# A nanobody against a bacterial GCN5 family acetyltransferase

The nanobody covers a surface where a strand, a loop and helices of its target, a bacterial GCN5 family acetyltransferase, come together. The strand offers backbone hydrogen bonds, hydrophobic side chains lie beside it, and several basic residues sit nearby. All structures and binding effects described here are computed predictions, and none has been measured.

Target sequence: MDWARLKTELGADNFDNGRTPEQYQRSFAASYSVCFALDGERIIGKARALSDGVCNAYIVDVWTQSDYRRQGIASSLVKQILADLQGQHVCLFTDDQQTFYHRLGFEEETTGMSQVIGQWLEKA

Starting nanobody: EVQVVESGGGLVQPGGSLRLSCAASGFSFNEIPTTIAWYRQAPGNQHERVAIITDDGIIDYRDSVKGRFTISRDNAKNTGYLQMNSLKSEDTAVYYCATILLIPRGHIHIPTYWGQGTQVTVSS

Backbone model:
Amino acid sequence: MDWARLKTELGADNFDNGRTPEQYQRSFAASYSVCFALDGERIIGKARALSDGVCNAYIVDVWTQSDYRRQGIASSLVKQILADLQGQHVCLFTDDQQTFYHRLGFEEETTGMSQVIGQWLEKA
Amino acid sequence: EVQVVESGGGLVQPGGSLRLSCAASGFSFNEIPTTIAWYRQAPGNQHERVAIITDDGIIDYRDSVKGRFTISRDNAKNTGYLQMNSLKSEDTAVYYCATILLIPRGHIHIPTYWGQGTQVTVSS
């Protein structure tokens, strides 16, 4: 994977969150399951999951390039990730995509808790 | 060779109806998860997405056509449809069918095949 190119594609779509290419590489390399969507050689979508491989998983980094949205690509990415997570309890957070995730079998949870420890990305 | 052919365009008065067909060959909707999308382009304008139906039946419409247009598909006939009711002069355009194949081969590959277009003209 060309991580600098991924960062450039995310930036051009206003979805780069400040990770360096090396930080993108490290976070994806640490993931239990990773899936990209490709139009030829162009990266136009991504998703990843963290998991213990046994009982609990967390989906993050779901993205589809804005010009490719609402074509079933995000659904296909997440379904591919979920196929790797059979038998596990899978969680995620979403600001405004609840209908999309309901169609994939997720139920809303109102008791989620989160905290950023220190400053985000300030260990590497 | 993959081919996509639109048909059903024509001249109609405001308030009239047309049904567009999108016949695909060279692959099967039953073998490859496929999203069918209809786009249109009026002279001097950019392509705009009108309606989309995913392999698992998720449908989305452009706001300007909601309630007037209905997208559907018949996988046995390898054909998609766009029923257009209550047509307005602003619906005048060349209508294009796109088939987006969602091929899981390690990652998700999304080759898209376009038809040549069918003219829809709404004129009093």

Numbering runs sequentially along each chain, without an antibody scheme. At the start, the binder's CDR3 pairs with the target strand at Phe36 and Leu38, while CDR2 faces the target's Arg70, Gln71, Lys79 and Arg103. Each round makes substitutions in the best binder so far, called the template, and is compared with it.

## The CDR3 strand and the CDR2 edge

Round 1 makes Ile110→Trp in CDR3. The isoleucine shares a backbone hydrogen bond with the target's Leu38 and rests against its Asp39, Ile44, Tyr68 and Ile73. Predicted affinity decreases sharply. The variant cannot be placed reliably on the target, so it is only an inference that this template accommodates the indole poorly.

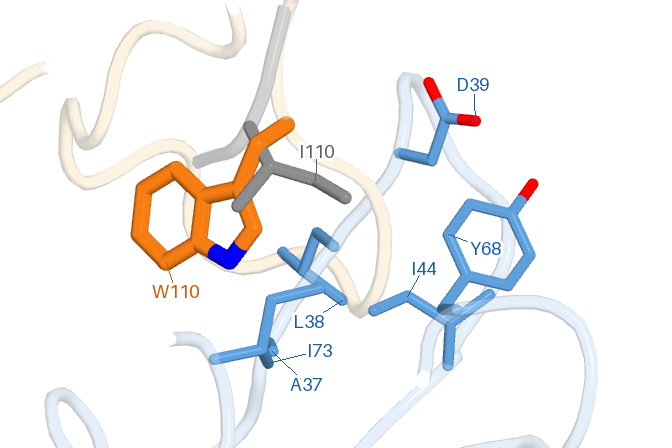
Ile110→Trp is overlaid on the template's pose, with the old side chain gray, the new one orange, and target residues including Leu38, Ile44, Tyr68 and Ile73 blue. Only one of the repeated predictions is pictured each time, with dashes for its possible hydrogen bonds; the discussion ignores those that don't recur across predictions.

Round 2 combines Pro104→Glu with Ile110→Asp. The CDR3 proline only grazes the target's Gln80, while Ile110 occupies the largely hydrophobic site just described. The variant is far inferior by the score, and its binding mode is uncertain. A carboxylate would plausibly be unwelcome among nonpolar groups and beside the target's Asp39, but the two substitutions are not separated.

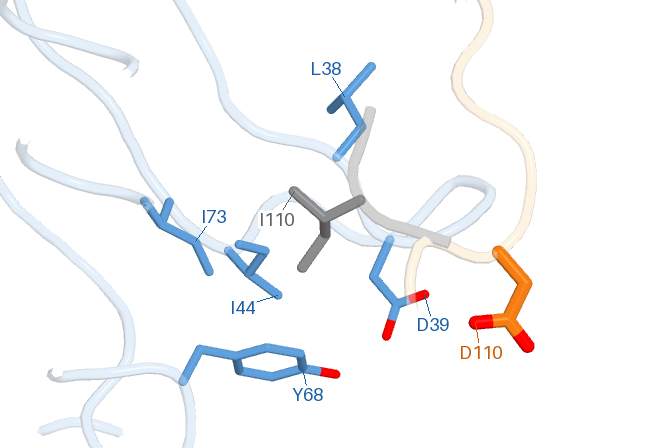
Ile110→Asp is overlaid on the template's pose beside target Leu38, Asp39, Ile44, Tyr68 and Ile73.

Round 3 makes Ile58→Glu in CDR2, where the isoleucine lies against the target's Arg103. Predicted affinity increases, and Glu58 enters the template. Glutamate keeps the packing and adds a salt bridge to that arginine. The likely lesson is that its methylene groups can stand in for a hydrophobic contact while its tip answers the charge.

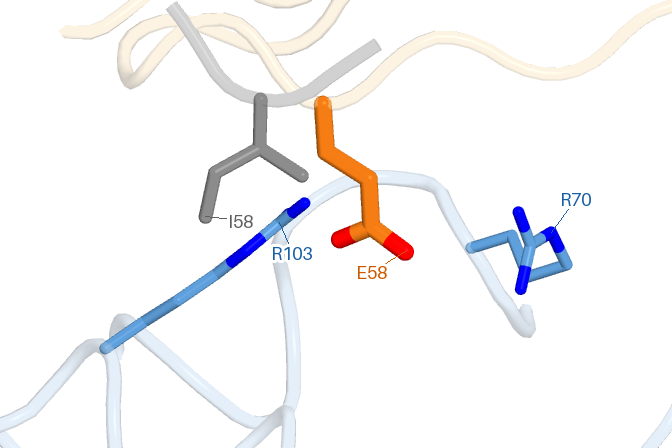
Ile58→Glu is shown with target Arg70 and Arg103.

Round 4 pairs Ile103→Val with Ile110→Tyr. The binder's Ile103 has no lasting target contact, whereas Ile110 still sits against the target's Asp39, Ile44, Tyr68 and Ile73. A large decrease in predicted affinity follows. No dependable pose emerges, so contacts cannot explain the loss.

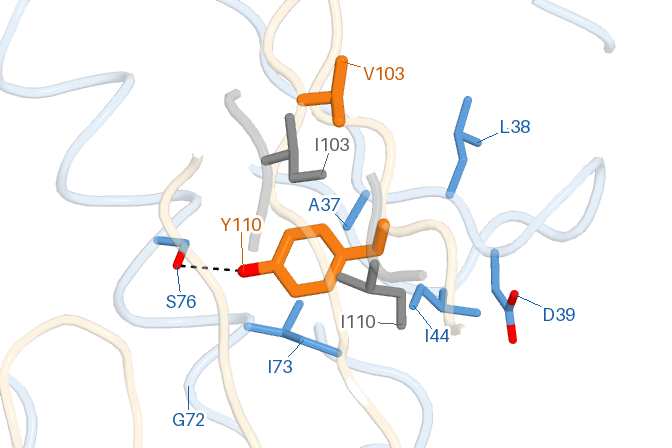
Ile110→Tyr and Ile103→Val are shown with target residues including Leu38, Ile44, Ile73 and Ser76.

Round 5 makes Ser28→Thr and Ile110→Tyr. Ser28, in CDR1, does not steadily touch the target, and Ile110 has the same partners as before. By the score, this variant is far inferior, and its placement is again unresolved. Tyrosine is common to both rounds, which suggests that it suits this template poorly, although neither round tests it alone.

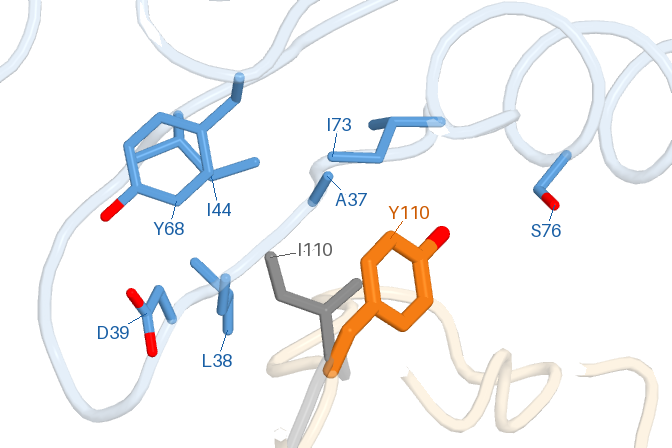
Ile110→Tyr is overlaid on the template's pose near target Leu38, Asp39, Ile44, Tyr68 and Ile73.

Round 6 makes Ile108→Asn. This CDR3 isoleucine contacts the target's Cys35, Ala37 and Ser76, and its backbone pairs with those of Phe36 and Leu38. Predicted affinity decreases greatly. The model offers no trustworthy pose, but a small polar amide is probably a poor replacement for hydrophobic packing beside the paired strands.

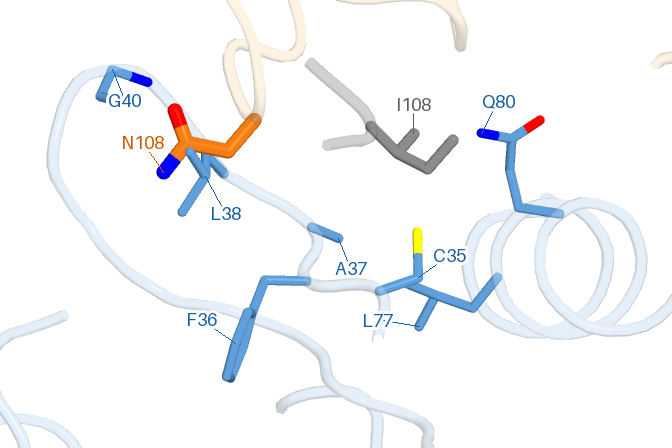
Ile108→Asn is overlaid on the template's pose near target Cys35, Phe36, Ala37, Leu38 and Gln80.

## The loops around the target's Gln71

Round 7 makes Glu31→Asp in CDR1 and Pro111→Glu in CDR3. Neither original residue has a persistent partner on the target. Predicted affinity increases greatly, and both substitutions join the template.

The new residues make no steady contact either, but the interface shifts elsewhere. Binder Thr54 now touches target Gly72, and binder Asp56 hydrogen-bonds to target Ser75. Meanwhile binder Leu102 leaves target Ile73, and binder Ile110 leaves target Ile44 and Tyr68. Removing a proline may let CDR3 settle differently, but the contacts do not clearly explain the gain, and neither substitution can be credited alone.

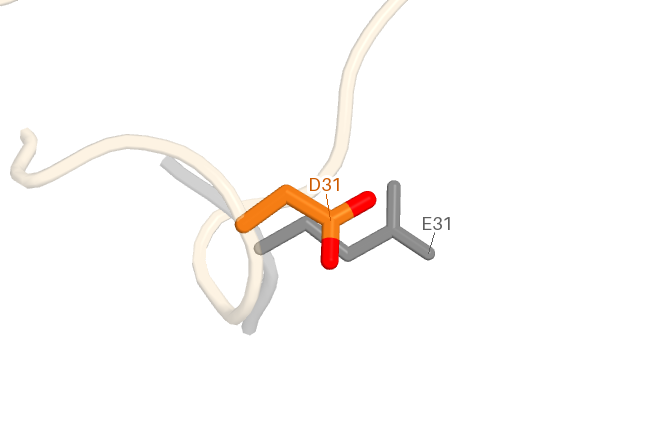
Glu31→Asp is shown, with no target residue close enough to draw.

Round 8 makes Ile100→Ser, at a CDR3 position that leans on the target's Gln71. The result is far inferior by the score. Serine scarcely reaches the glutamine, and although binder Leu102 regains target Ile73, this apparently cannot make up for the missing nonpolar bulk.

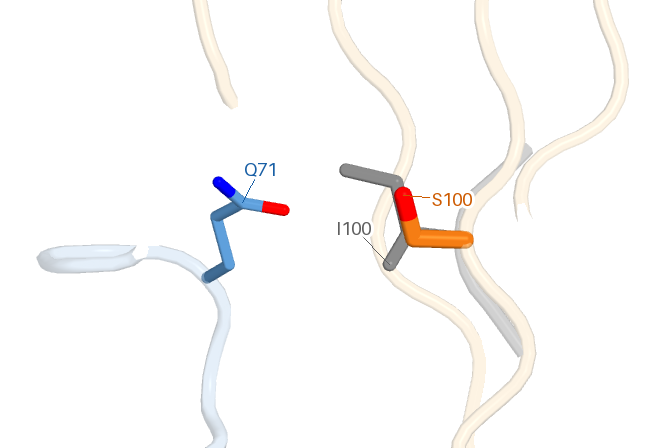
Ile100→Ser is shown with target Gln71.

Round 9 makes Ile110→Tyr alone. In the present template, the isoleucine keeps its backbone bond to the target's Leu38 and touches Leu38, Asp39 and Ile73. Predicted affinity increases, so Tyr110 is carried forward.

Tyrosine retains the backbone bond, lies against the target's Asp39, Ile44, Tyr68, Gln71 and Ile73, and hydrogen-bonds to Gln71. Binder Leu102 returns to target Ile73, while binder His109 loses target Leu38. The ring probably fills the site while its hydroxyl finds a polar partner. The contrast with rounds 4 and 5 suggests that context matters: the template now has Asp31 and the adjacent Glu111, although the companion substitutions of those rounds are also absent.

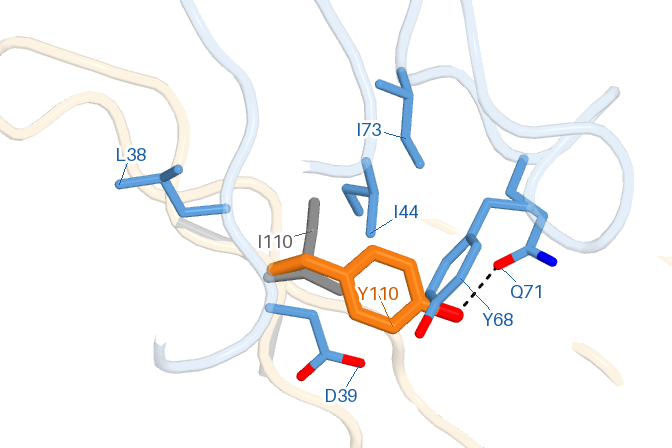
Ile110→Tyr is shown with target Leu38, Asp39, Ile44, Tyr68, Gln71 and Ile73.

Round 10 makes Ile100→Leu, exchanging the side chain against the target's Gln71 for its isomer. Predicted affinity decreases. Leucine touches the same residue, so the contacts leave the loss unexplained. Taken with serine, the result suggests a preference for both the bulk and the β-branched shape of isoleucine.

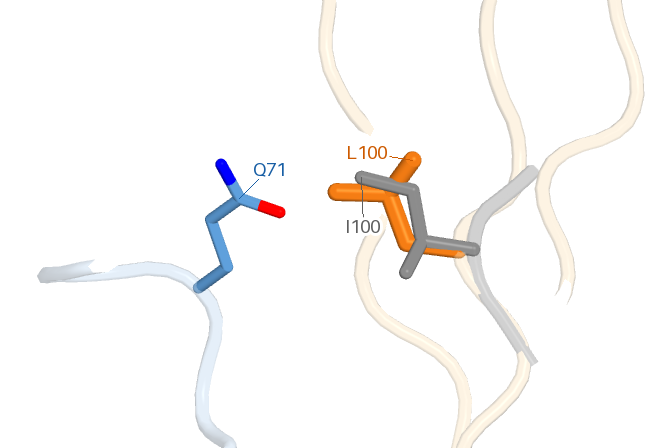
Ile100→Leu is shown with target Gln71.

## CDR2 and the target's arginines

Round 11 combines Ile52→Tyr and Glu58→Tyr. Ile52 rests on the target's Gln71, and Glu58 forms the salt bridge with its Arg103. The pair is far inferior by the score. Tyr52 only brushes target Arg69 and Arg70, while Tyr58 trades Arg103 for packing and a hydrogen bond with Arg70. The binder's Thr35 and Thr54 also lose hold of target Gln71. Both the lost charge pair and the disruption around that glutamine may contribute.

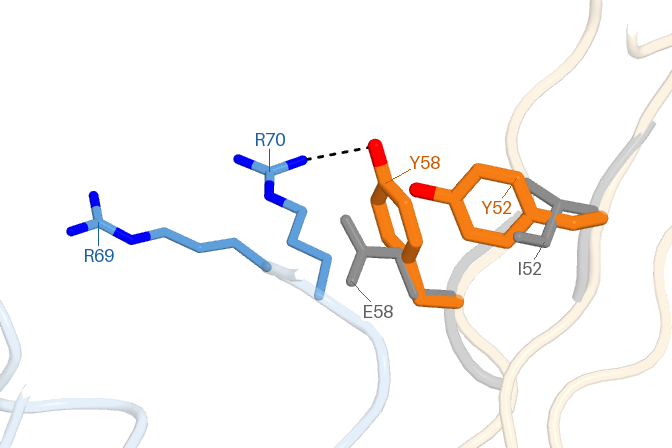
Ile52→Tyr and Glu58→Tyr are shown with target Arg69 and Arg70, with the template overlaid on the variant's pose.

Round 12 makes Asp60→Thr. The aspartate lies against the target's Arg70 and forms a salt bridge with it. Predicted affinity is essentially unchanged, and the template keeps Asp60. Threonine hydrogen-bonds to the same arginine, and binder Leu102 picks up target Ser76, which may together offset the lost salt bridge.

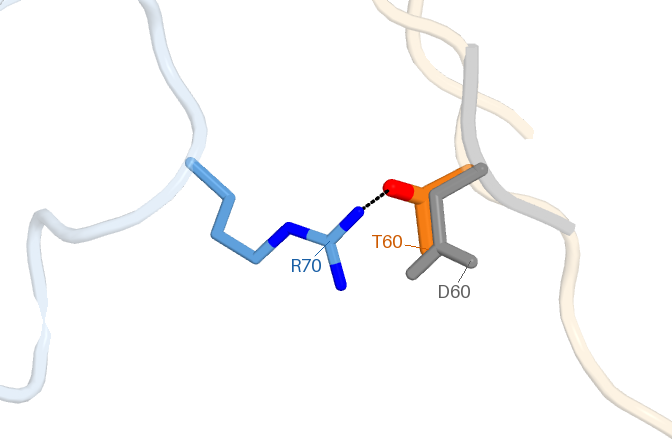
Asp60→Thr is shown with target Arg70.

## Side chains beside the paired strands

Round 13 makes Tyr110→Leu, replacing the ring that spans the target's hydrophobic site and hydrogen-bonds to its Gln71. Leucine is inferior by the score. It keeps the backbone bond and touches target Ile44, Tyr68 and Ile73, but loses Asp39 and Gln71. Binder Leu102 also slips off target Ile73. Hydrophobic packing alone seems to supply only part of what tyrosine offers.

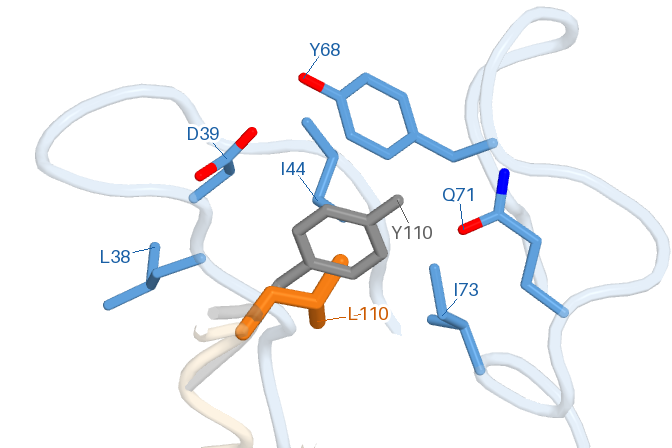
Tyr110→Leu is shown with target Leu38, Asp39, Ile44, Tyr68, Gln71 and Ile73.

Round 14 makes Ile108→Trp. Besides pairing with the strand, the isoleucine here contacts the target's Cys35, Ala37, Ser76 and Gln80. Predicted affinity decreases steeply. Tryptophan preserves the pairing, touches target Ala37, Ser76 and Leu77, and hydrogen-bonds to Gln80, but loses Cys35. Farther away, binder Ile52, Glu58 and Leu102 lose their packing against target Gln71, Arg103 and Gly72, respectively. The indole probably makes room for itself by shifting the binder, so a new local bond comes at a wider cost.

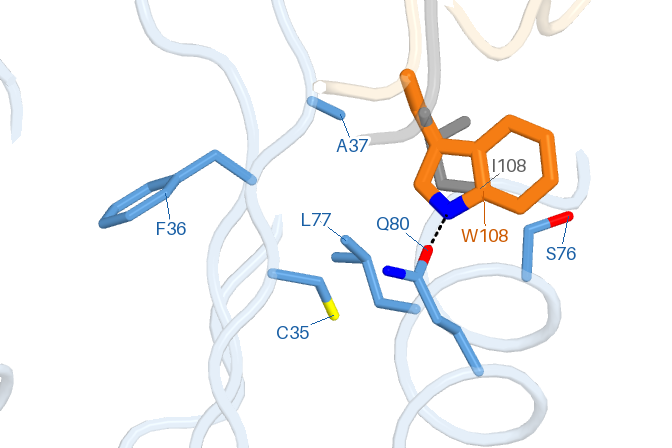
Ile108→Trp is shown with target Cys35, Phe36, Ala37, Ser76, Leu77 and Gln80.

Round 15 pairs Tyr110→Ile with Glu111→Lys. The tyrosine reaches from the target's strand to its Gln71, while Glu111 has no stable contact. Predicted affinity decreases. Ile110 keeps the backbone bond and target Asp39 and Ile73, but gives up Ile44, Tyr68 and Gln71, and binder Leu102 loses target Ile73. Lys111 finds no steady partner. Undoing round 9 could account for the decrease, leaving the effect of the charge reversal unknown.

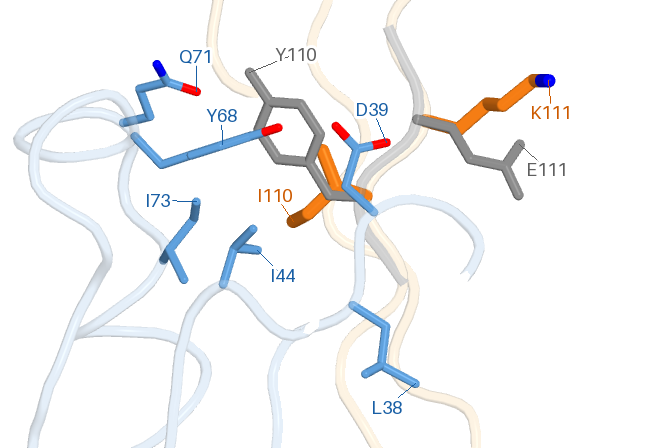
Tyr110→Ile and Glu111→Lys are shown with target Leu38, Asp39, Ile44, Tyr68, Gln71 and Ile73.

Round 16 makes Asp60→Trp and Tyr110→Trp, replacing the salt-bridge partner of target Arg70 and a hydrogen-bond partner of target Gln71. By the score, the variant is inferior. Trp60 lies against the arginine without pairing its charge. Trp110 reproduces most of tyrosine's contacts, including the hydrogen bond, but neither it nor binder Ile52 packs against Gln71. Either substitution could be responsible, though round 12 suggests that losing the salt bridge need not be costly in itself.

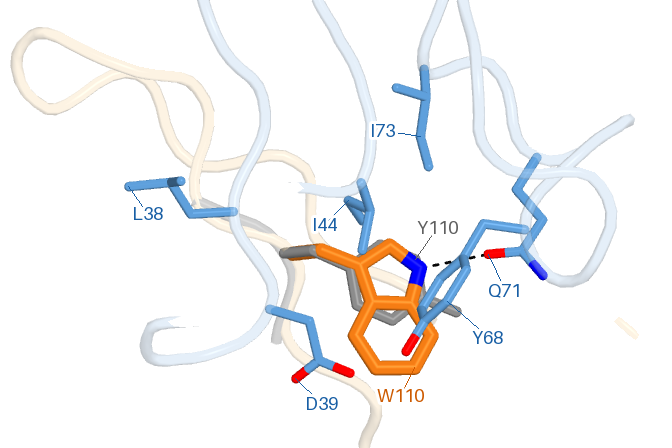
Tyr110→Trp is shown with target Leu38, Asp39, Ile44, Tyr68, Gln71 and Ile73.

## The whole interface

The best design is the template from round 9, carrying Glu31→Asp, Ile58→Glu, Ile110→Tyr and Pro111→Glu. It is far superior to the start by the score, and its interface is modelled with confidence.

Final nanobody: EVQVVESGGGLVQPGGSLRLSCAASGFSFNDIPTTIAWYRQAPGNQHERVAIITDDGEIDYRDSVKGRFTISRDNAKNTGYLQMNSLKSEDTAVYYCATILLIPRGHIHYETYWGQGTQVTVSS

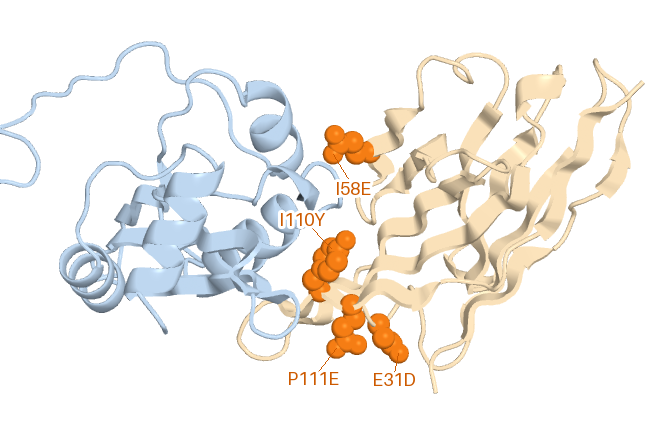
The final complex is shown with the target pale blue, the binder pale orange, and the side chains that differ from the start as orange spheres.

The predictions favor a CDR3 that pairs with the target's Phe36 and Leu38 through the backbone of binder positions 108 and 110. Position 108 does best with isoleucine, a medium-sized hydrophobic side chain. Position 110 does best with tyrosine, which combines broad packing with a hydrogen bond to target Gln71, but that advantage appears only alongside binder Asp31 and Glu111. This pair is favored even though neither residue steadily touches the target.

The models also favor keeping target Gln71 surrounded by the compact, β-branched side chains of binder Thr35, Ile52, Thr54 and Ile100. In CDR2, acidic Asp56, Glu58 and Asp60 meet the target's Lys79, Arg103 and Arg70, respectively. The evidence for a charge is clearest at 58, while threonine serves about as well at 60.

The changes to avoid, as predicted, are asparagine or tryptophan at 108, serine or even leucine at 100, and tyrosines at 52 and 58 together. An acid at 110 is also suspect, though it is tested only in combination.